# Pairing a minibinder with a strand of a bacterial transposase

An exposed β-strand poses a particular chemical problem. Its backbone offers hydrogen bonds to almost any strand that lines up beside it, so specificity has to come from side chains. On this bacterial transposase, those run from leucine and valine to histidine and lysine, and a binder must accommodate both greasy and polar neighbours.

Target sequence: MINGHAPKRFYLYAKPVDFRKGHQGLSVIVQEITKIDLFSGAAFIFRPKNAHAVKILTWDSSGLVLVHKKIEDRSFRWPPINDGVMSLSPVQFSALVEGIDWRKVHTARRTRKPKIIA

Starting binder, 66 residues: MSYEIVLFMDPKGRQYYYIQSDSPKLPESILKKYGVSKDQVKVEKINGYYRFFVPKEVVEKIMEEE

In silico complex, binder last:
């Protein structure tokens, strides 16, 4: 959930960006470099050169929301690539923003009724 | 400890800034690091988390680091 908005699609821009960029600078990256529809309601994730912050840009139908999340006691895990755009599942996104190794998280689609393990 | 800085720009171009965390003690670390007086901070408790309103200059400094 991002400011009450629940995106269904998540895109990670793998190249580190200058975190002085705000709404407009990051929107340019989405529109001109990734060419994915910024206003689709998808979440776009950006990384700095260090591993302690992440920025998430999303359109929530009432405005453009930019979340700058900072983590002090661990590091965000980034892909080994440093260019291009990759898609994340909702579970992978949740792991990423918690500082968990989302690269080891898989979306299970083989079962029609998922097993709930309490 | 983790926290989020949320920046919202509505269709009229108005911008809103706040910091939120599930920790009631987050303002102390931010206040100390950026030299912000407690009297400059408004705190709201919303659905199990805390929302802190700090001066825009503080938000800009946090977002410029690293």
């Amino acid at each position: 959930m991002i400011n009450g908005h629940a995106p269904k699609r998540f895109y990670l821009y793998a190249k580190p960006v200058d975190f002085r960029k705000g709404h407009q600078g990051l929107s340019v990256i989405v529109q001109e470099i990734t060419k994915i529809d910024l206003f689709s309601g998808a979440a776009f994730i950006f990384r700095p050169k260090n591993a302690h912050a992440v920025k998430i840009l999303t359109w929530d139908s009432s405005g453009l929301v930019l979340v700058h999340k900072k983590i002090e006691d661990r590091s965000f895990r980034w892909p080994p690539i440093n260019d291009g755009v990759m898609s994340l599942s909702p579970v992978q996104f949740s792991a990423l923003v918690e500082g968990i190794d989302w690269r080891k998280v898989h979306t299970a689609r083989r079962t029609r009724k998922p097993k709930i393990i309490a | 400890m983790s926290y989020e800085i949320v920046l919202f720009m509505d269709p009229k171009g108005r911008q809103y800034y706040y910091i939120q965390s599930d920790s009631p003690k987050l303002p102390e670390s931010i206040l100390k690091k950026y030299g912000v007086s407690k009297d400059q901070v408004k705190v709201e408790k919303i659905n199990g988390y805390y929302r802190f309103f700090v001066p825009k200059e503080v938000v800009e400094k946090i977002m410029e680091e690293e």

Every structure and every effect on binding described here comes from computation, with no experiment behind it.

The binder's first strand starts out paired with the target from Leu64 to His68, while its second helix reaches target His68 and Lys70. All swaps are in the binder, and each variant is compared with the baseline, the best design up to that point.

## p.Glu4Ile/p.Glu64Leu/p.Glu65Arg/p.Glu66Ile

When these swaps enter the baseline, predicted binding declines. The variant cannot be placed reliably. Binder Glu4 and Glu65 form salt bridges with target Lys69 and Lys70, respectively, which neither replacement can make, but no swap can be blamed individually.

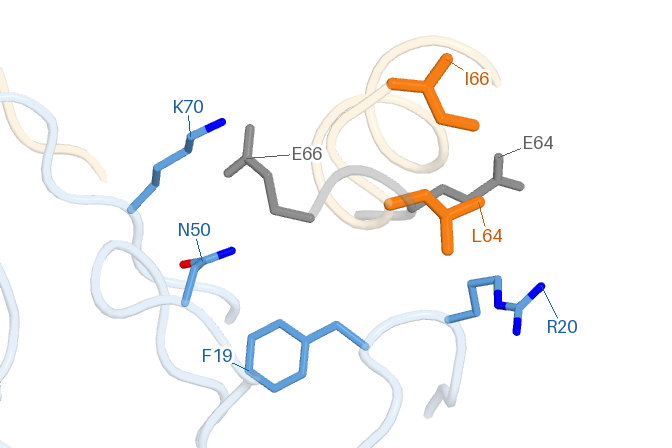
The p.Glu66Ile and p.Glu64Leu swaps, laid onto the baseline pose near target Phe19, Arg20, Asn50 and Lys70, with old side chains gray, new ones orange and target residues blue. Only one of the repeated predictions is pictured each time, with dashes for its possible hydrogen bonds; the description keeps to bonds found in a majority of the models.

## p.Val6Ser/p.Leu7Tyr/p.Tyr34Asp/p.Glu66Tyr

These swaps modify the binder, and its predicted affinity falls. Binder Val6 and Leu7 rest against target Val67 and Leu66 in the baseline. Serine offers less nonpolar surface and tyrosine needs more room, though without a dependable pose these remain guesses at the cause.

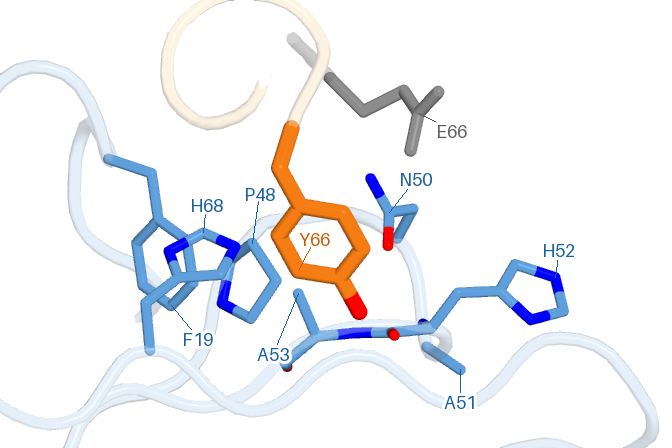
The p.Glu66Tyr swap, laid onto the baseline pose near target Asn50, Ala53 and His68.

## p.Tyr3Trp/p.Val6Tyr/p.Glu66Arg

This set is a predicted loss for binding. Binder Tyr3 lies against target Lys70, and binder Val6 against target Asn3 and Val67. Larger rings might crowd the paired strands, but the modelled placement is too uncertain to tell.

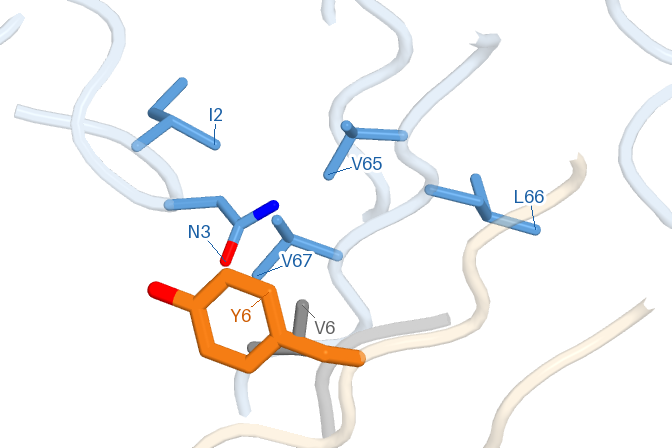
The p.Val6Tyr swap beside target Asn3, Val65 and Val67.

## p.Glu66Met

The p.Glu66Met change seems to hurt predicted binding. The binder's terminal glutamate hydrogen-bonds through its backbone to target Asn50. Methionine has the same backbone, so that contact does not explain the decline, and no trustworthy new pose emerges.

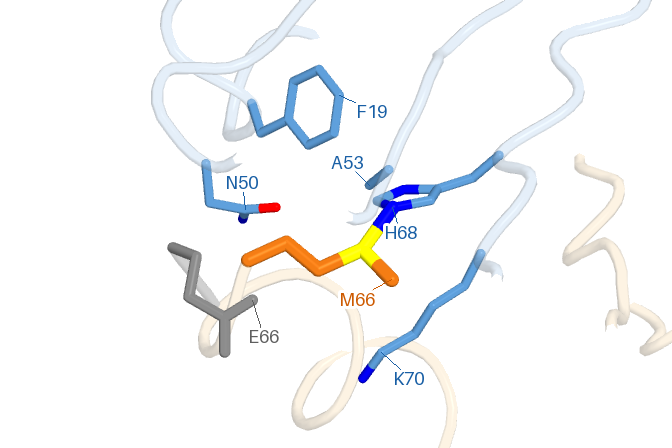
The p.Glu66Met swap near target Asn50, Ala53, His68 and Lys70.

## p.Ser2Glu/p.Leu7Val/p.Met63Leu

With these swaps introduced, modelled binding weakens. In the baseline, binder Ser2 meets target Ile71, Leu7 meets target Leu66, and Met63 meets target His68. The variant's position is unresolved, leaving it unclear which change matters.

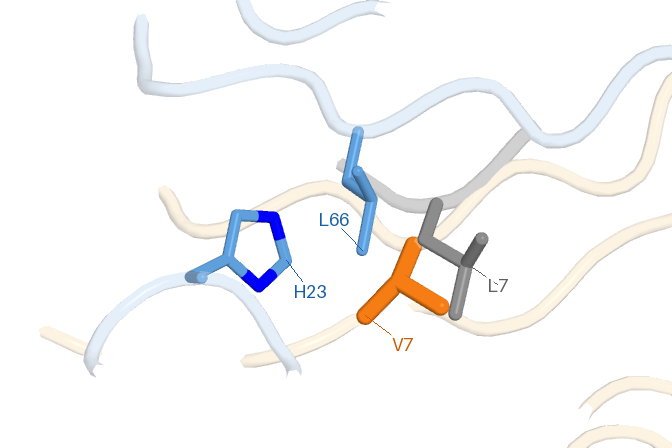
The p.Leu7Val swap beside target His23 and Leu66.

## p.Leu7Glu/p.Pro11Ile

Through this pair of swaps, predicted affinity rises. Binder Glu7 keeps the backbone hydrogen bonds to target His23 and Leu66, while its side chain shifts from Leu66 to His23. In the loop after the strand, binder Ile11 reaches target Trp59, whereas proline lay against target Ser62.

A polar group beside histidine and a hydrocarbon beside tryptophan are both plausible matches, and either may account for the gain. Both swaps join the baseline.

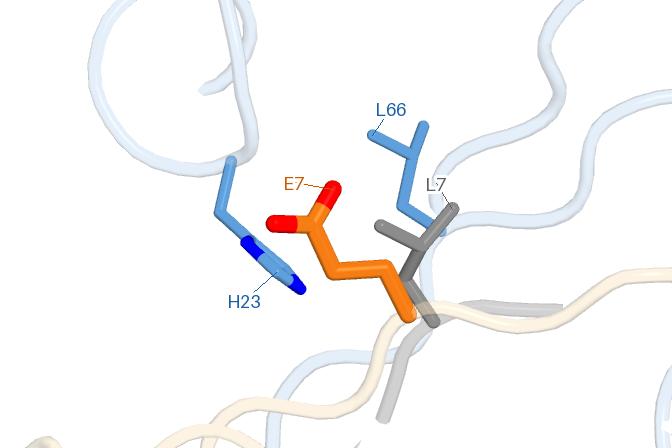
The p.Leu7Glu swap beside target His23 and Leu66.

## p.Glu4Asp/p.Tyr18His/p.Glu66Arg

This combination is a loss for computed binding. Binder Asp4 keeps the salt bridge to target Lys69 but loses glutamate's hydrogen bond to the backbone of target Asn3. Binder His18 still hydrogen-bonds to Asn3 without nestling against it, and binder Arg66 lets go of target Lys70. Shorter reach and charge repulsion may both contribute.

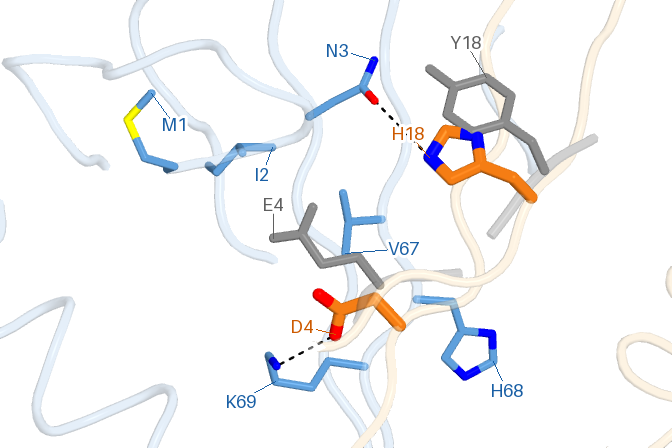
The p.Glu4Asp and p.Tyr18His swaps near target Asn3, Val67 and Lys69.

## p.Ile5Val/p.Met9Leu/p.Gln15Leu/p.Glu66Met

These changes seem to help predicted binding. Binder Val5 and Leu9 preserve the strand pairing, and Leu15, on the second strand, now leans on target His23. Binder Met66 lies against target His68 and Lys70, and removes a negative charge from beside target Glu72. Binder Ile11 also gains a backbone hydrogen bond to target Ser62.

All are carried forward. Since p.Glu66Met alone fared worse earlier, any benefit from it apparently depends on the surrounding sequence.

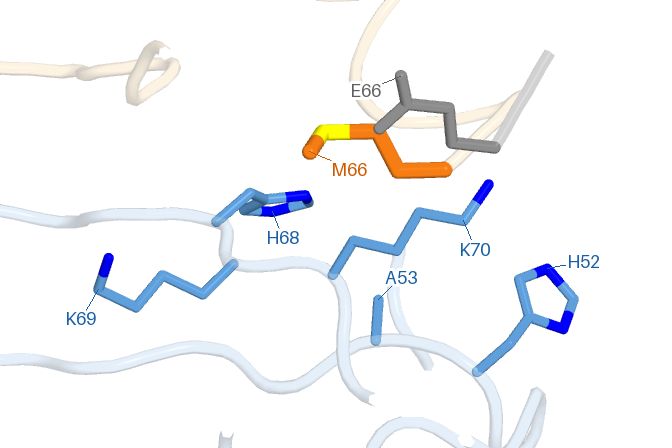
The p.Glu66Met swap near target Ala53, His68 and Lys70.

## p.Glu4Val/p.Leu26Val/p.Phe53Trp

When these swaps are added, predicted binding improves. Binder Val4 gives up the salt bridge to target Lys69 and instead sits against that lysine and target Val67. Valine suits a β-strand, and a lysine's stem offers nonpolar surface. Binder Glu7 also gains a hydrogen bond to target His68.

Binder Val26 and Trp53 make no lasting target contact, though they could act through the fold. The whole set is kept.

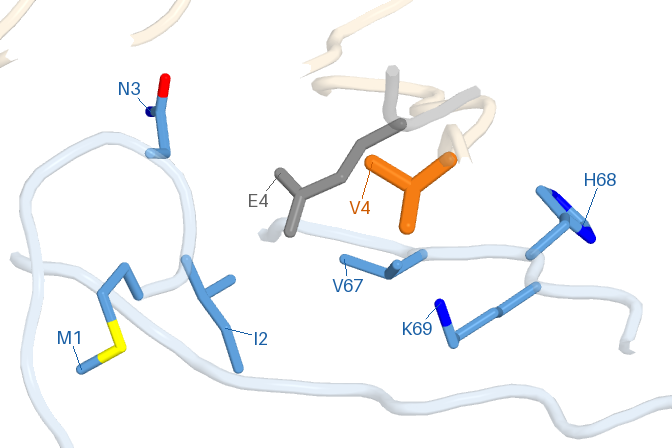
The p.Glu4Val swap beside target Val67 and Lys69.

## p.Tyr16Thr/p.Phe52Met

This pair alters the binder's second and fourth strands, and expected affinity falls. Neither position holds onto the target before or after, so contacts give no explanation. Removing the aromatic rings may loosen the binder's own structure.

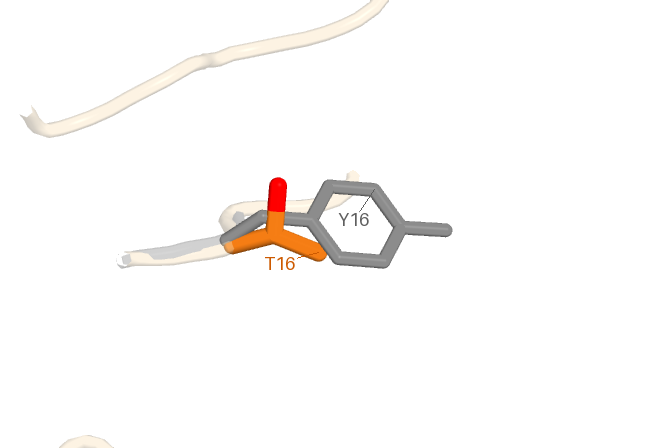
The p.Tyr16Thr swap, with no target residue close enough to draw.

## p.Val4Glu/p.Val6Lys/p.Leu15Gln/p.Met66Glu

This set is a large predicted loss for binding. It restores the starting residues at binder positions 4, 15 and 66 and puts a charge at position 6, near target Val65 to Val67. No credible pose results. Lost nonpolar contact with target Val67, His68 and Lys70 is a possible cause.

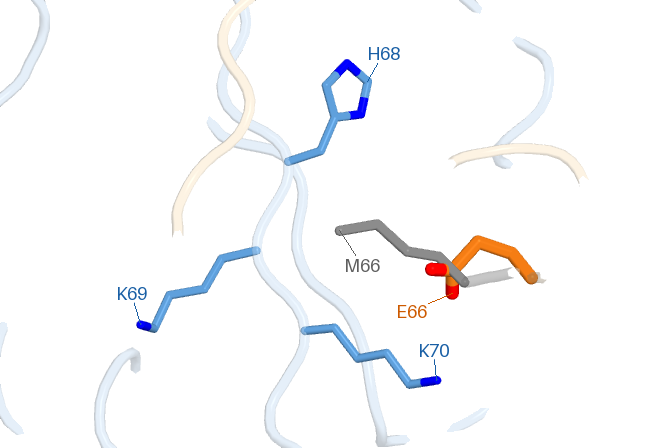
The p.Met66Glu swap, laid onto the baseline pose near target His68, Lys69 and Lys70.

## p.Val5Phe/p.Leu9Phe/p.Leu15Met/p.Tyr18Asn

These changes seem to hurt predicted binding badly. Binder Val5 and Leu9 pair with target His68 and Leu64, and binder Tyr18 hydrogen-bonds to target Asn3. Phenylalanines may crowd the strand and asparagine may fall short, but the variant has no reliable placement in which to check this.

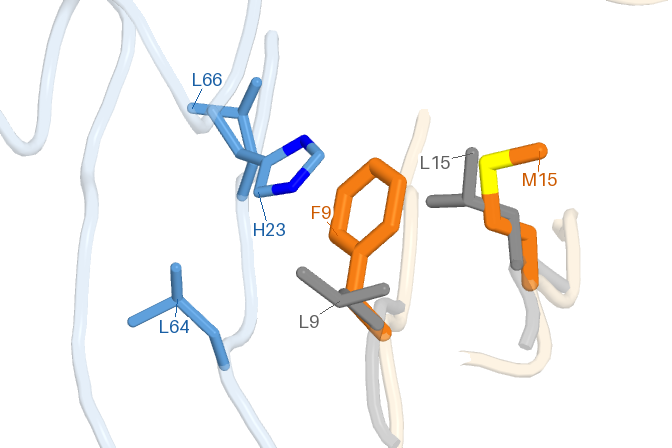
The p.Leu9Phe and p.Leu15Met swaps near target His23, Leu64 and Leu66.

## p.Glu7Tyr/p.Gln20Met

When this pair is introduced, modelled binding declines sharply. Binder Tyr7 keeps the backbone pairing and lies against target His23 and Leu66, but glutamate's hydrogen bond to target His68 disappears. Binder position 20 has no persistent contact either way. The missing bond is the likelier cause, although it is not tested in isolation.

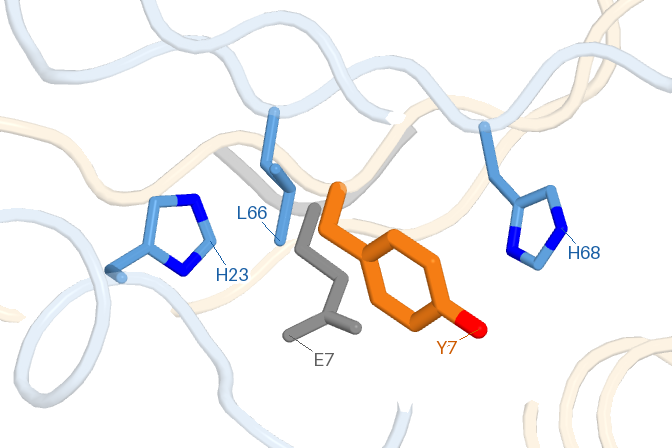
The p.Glu7Tyr swap among target His23, Leu66 and His68.

## p.Met63Leu

Through p.Met63Leu alone, predicted affinity rises. Both side chains rest on target His68 from the binder's second helix, so the contacts do not explain the gain. Leucine is less flexible and may cost less to hold in place. Previously part of an unsuccessful combination, the swap now enters the baseline.

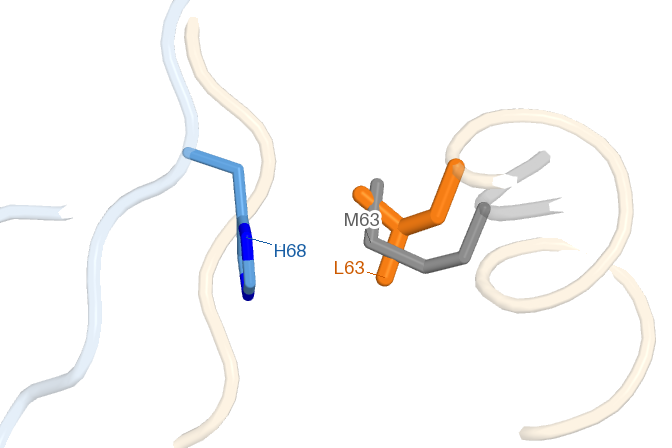
The p.Met63Leu swap beside target His68.

## p.Val5Tyr/p.Glu7Lys/p.Ile11Asn/p.Met66Gln

This combination is a major loss for computed binding, and its pose is uncertain. It reverses the charge of binder Glu7, the partner of target His68, and enlarges binder Val5. It also puts amides where binder Ile11 meets target Trp59 and binder Met66 meets target Ala53, His68 and Lys70. Any of these could be responsible.

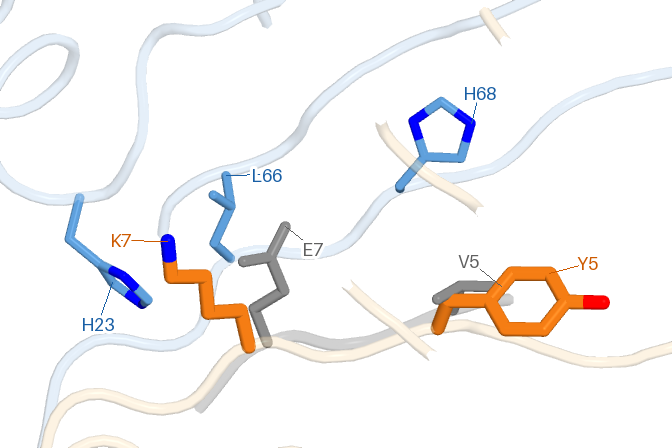
The p.Glu7Lys and p.Val5Tyr swaps near target His23, Leu66 and His68.

## p.Tyr3Met/p.Leu9Asp/p.Gln20Met/p.Glu65Gln

These changes seem to do substantial harm to predicted binding. Of the residues replaced, only binder Leu9 is firmly engaged, against target His23 and Leu64. Aspartate is costly to bury and a poor strand former, making it the leading suspect, though no convincing pose is available.

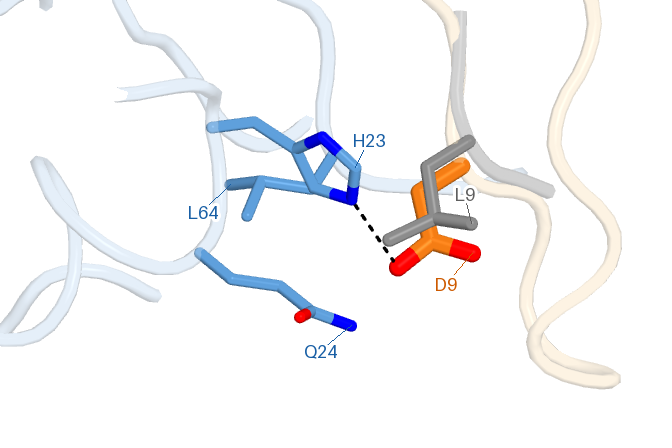
The p.Leu9Asp swap near target His23, Gln24 and Leu64.

## p.Val4Asp/p.Glu7Thr/p.Phe8His/p.Met66Gln

With this set introduced, predicted binding drops steeply. Binder Asp4 forms a salt bridge with target Lys69, and binder His8 hydrogen-bonds to target Ser62, which phenylalanine simply lay against. However, binder Thr7 loses the bond to target His68, and binder Gln66 only grazes the surface. The new polar contacts apparently fail to compensate.

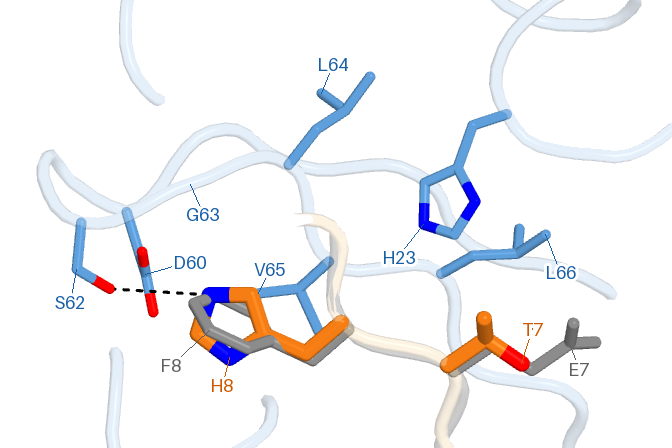
The p.Phe8His and p.Glu7Thr swaps near target His23, Ser62, Val65 and Leu66.

## p.Leu9Val/p.Leu15Pro/p.Leu63Ile

These swaps reshape the binder, and its expected affinity falls. Binder Val9 and Ile63 keep their predecessors' contacts, while Pro15 loses a slight touch on target His23. Proline lacks a backbone NH and may disturb the binder's second strand, but the contacts themselves explain little.

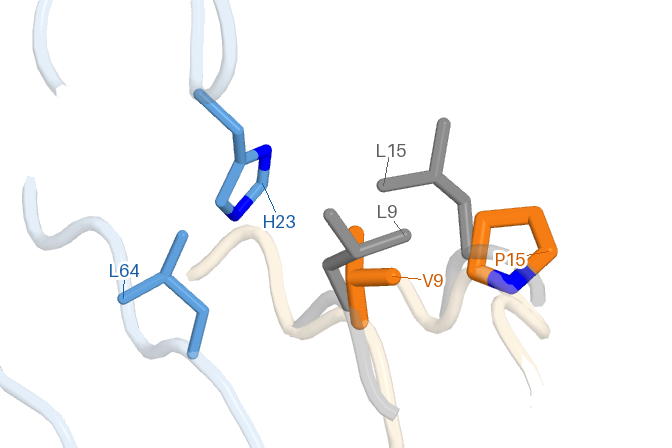
The p.Leu9Val and p.Leu15Pro swaps near target His23 and Leu64.

## p.Glu7Val/p.Met66Gln

This pair is a large predicted loss for binding. Binder Val7 retains its backbone bonds but cannot hydrogen-bond to target His68, and binder Gln66 leaves the patch formed by target Ala53, His68 and Lys70. Both swaps withdraw a partner from His68, which suggests that this histidine matters.

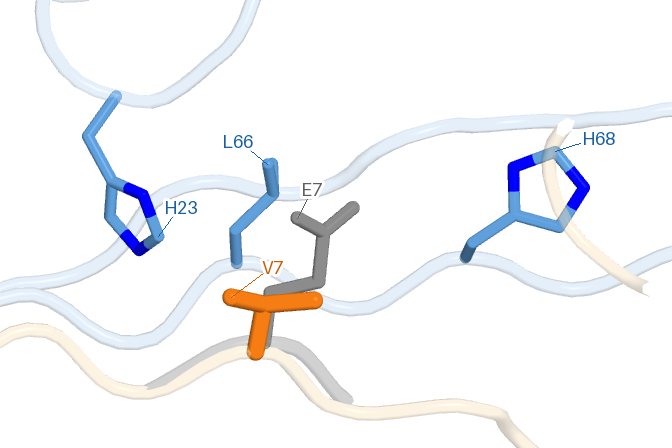
The p.Glu7Val swap among target His23, Leu66 and His68.

## What this target wants from a binder

The best design is the baseline established by p.Met63Leu alone. It has a confidently modelled interface and is predicted to bind far better than the start.

Final binder: MSYVVVEFLDIKGRLYYYIQSDSPKVPESILKKYGVSKDQVKVEKINGYYRFWVPKEVVEKILEEM

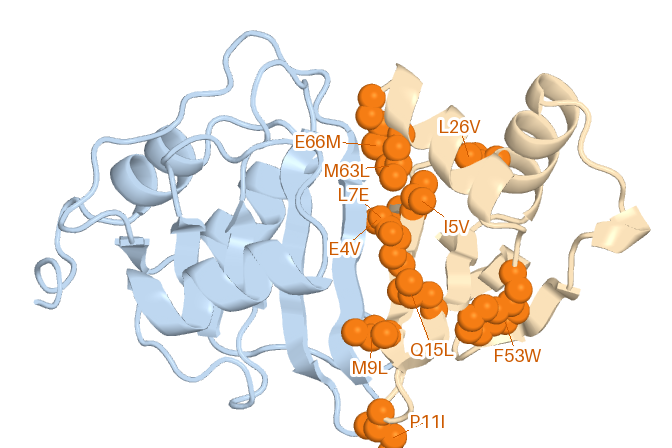
The final complex, with the target pale blue, the binder pale orange and side chains that differ from the start shown as orange spheres.

The predictions favor a binder strand whose backbone pairs with target Ser62, Leu64, Leu66 and His68. Along it, they favor compact nonpolar residues at binder positions 4 and 5, Phe8 over target Val65, Leu9 against target His23, and Ile11 reaching target Trp59.

Target His68 appears to be the hub, taking a hydrogen bond from binder Glu7 and nonpolar contact from binder Leu63 and Met66. Binder Tyr18 and Arg51 add hydrogen bonds to target Asn3.

The predictions argue against replacing binder Glu7, putting polar residues at binder positions 9, 11 or 66, adding bulky rings at positions 5, 6 or 9, and stripping aromatics from the binder's other strands. Most of these swaps were tested only in combination, so the overall pattern is firmer than the verdict on any one residue.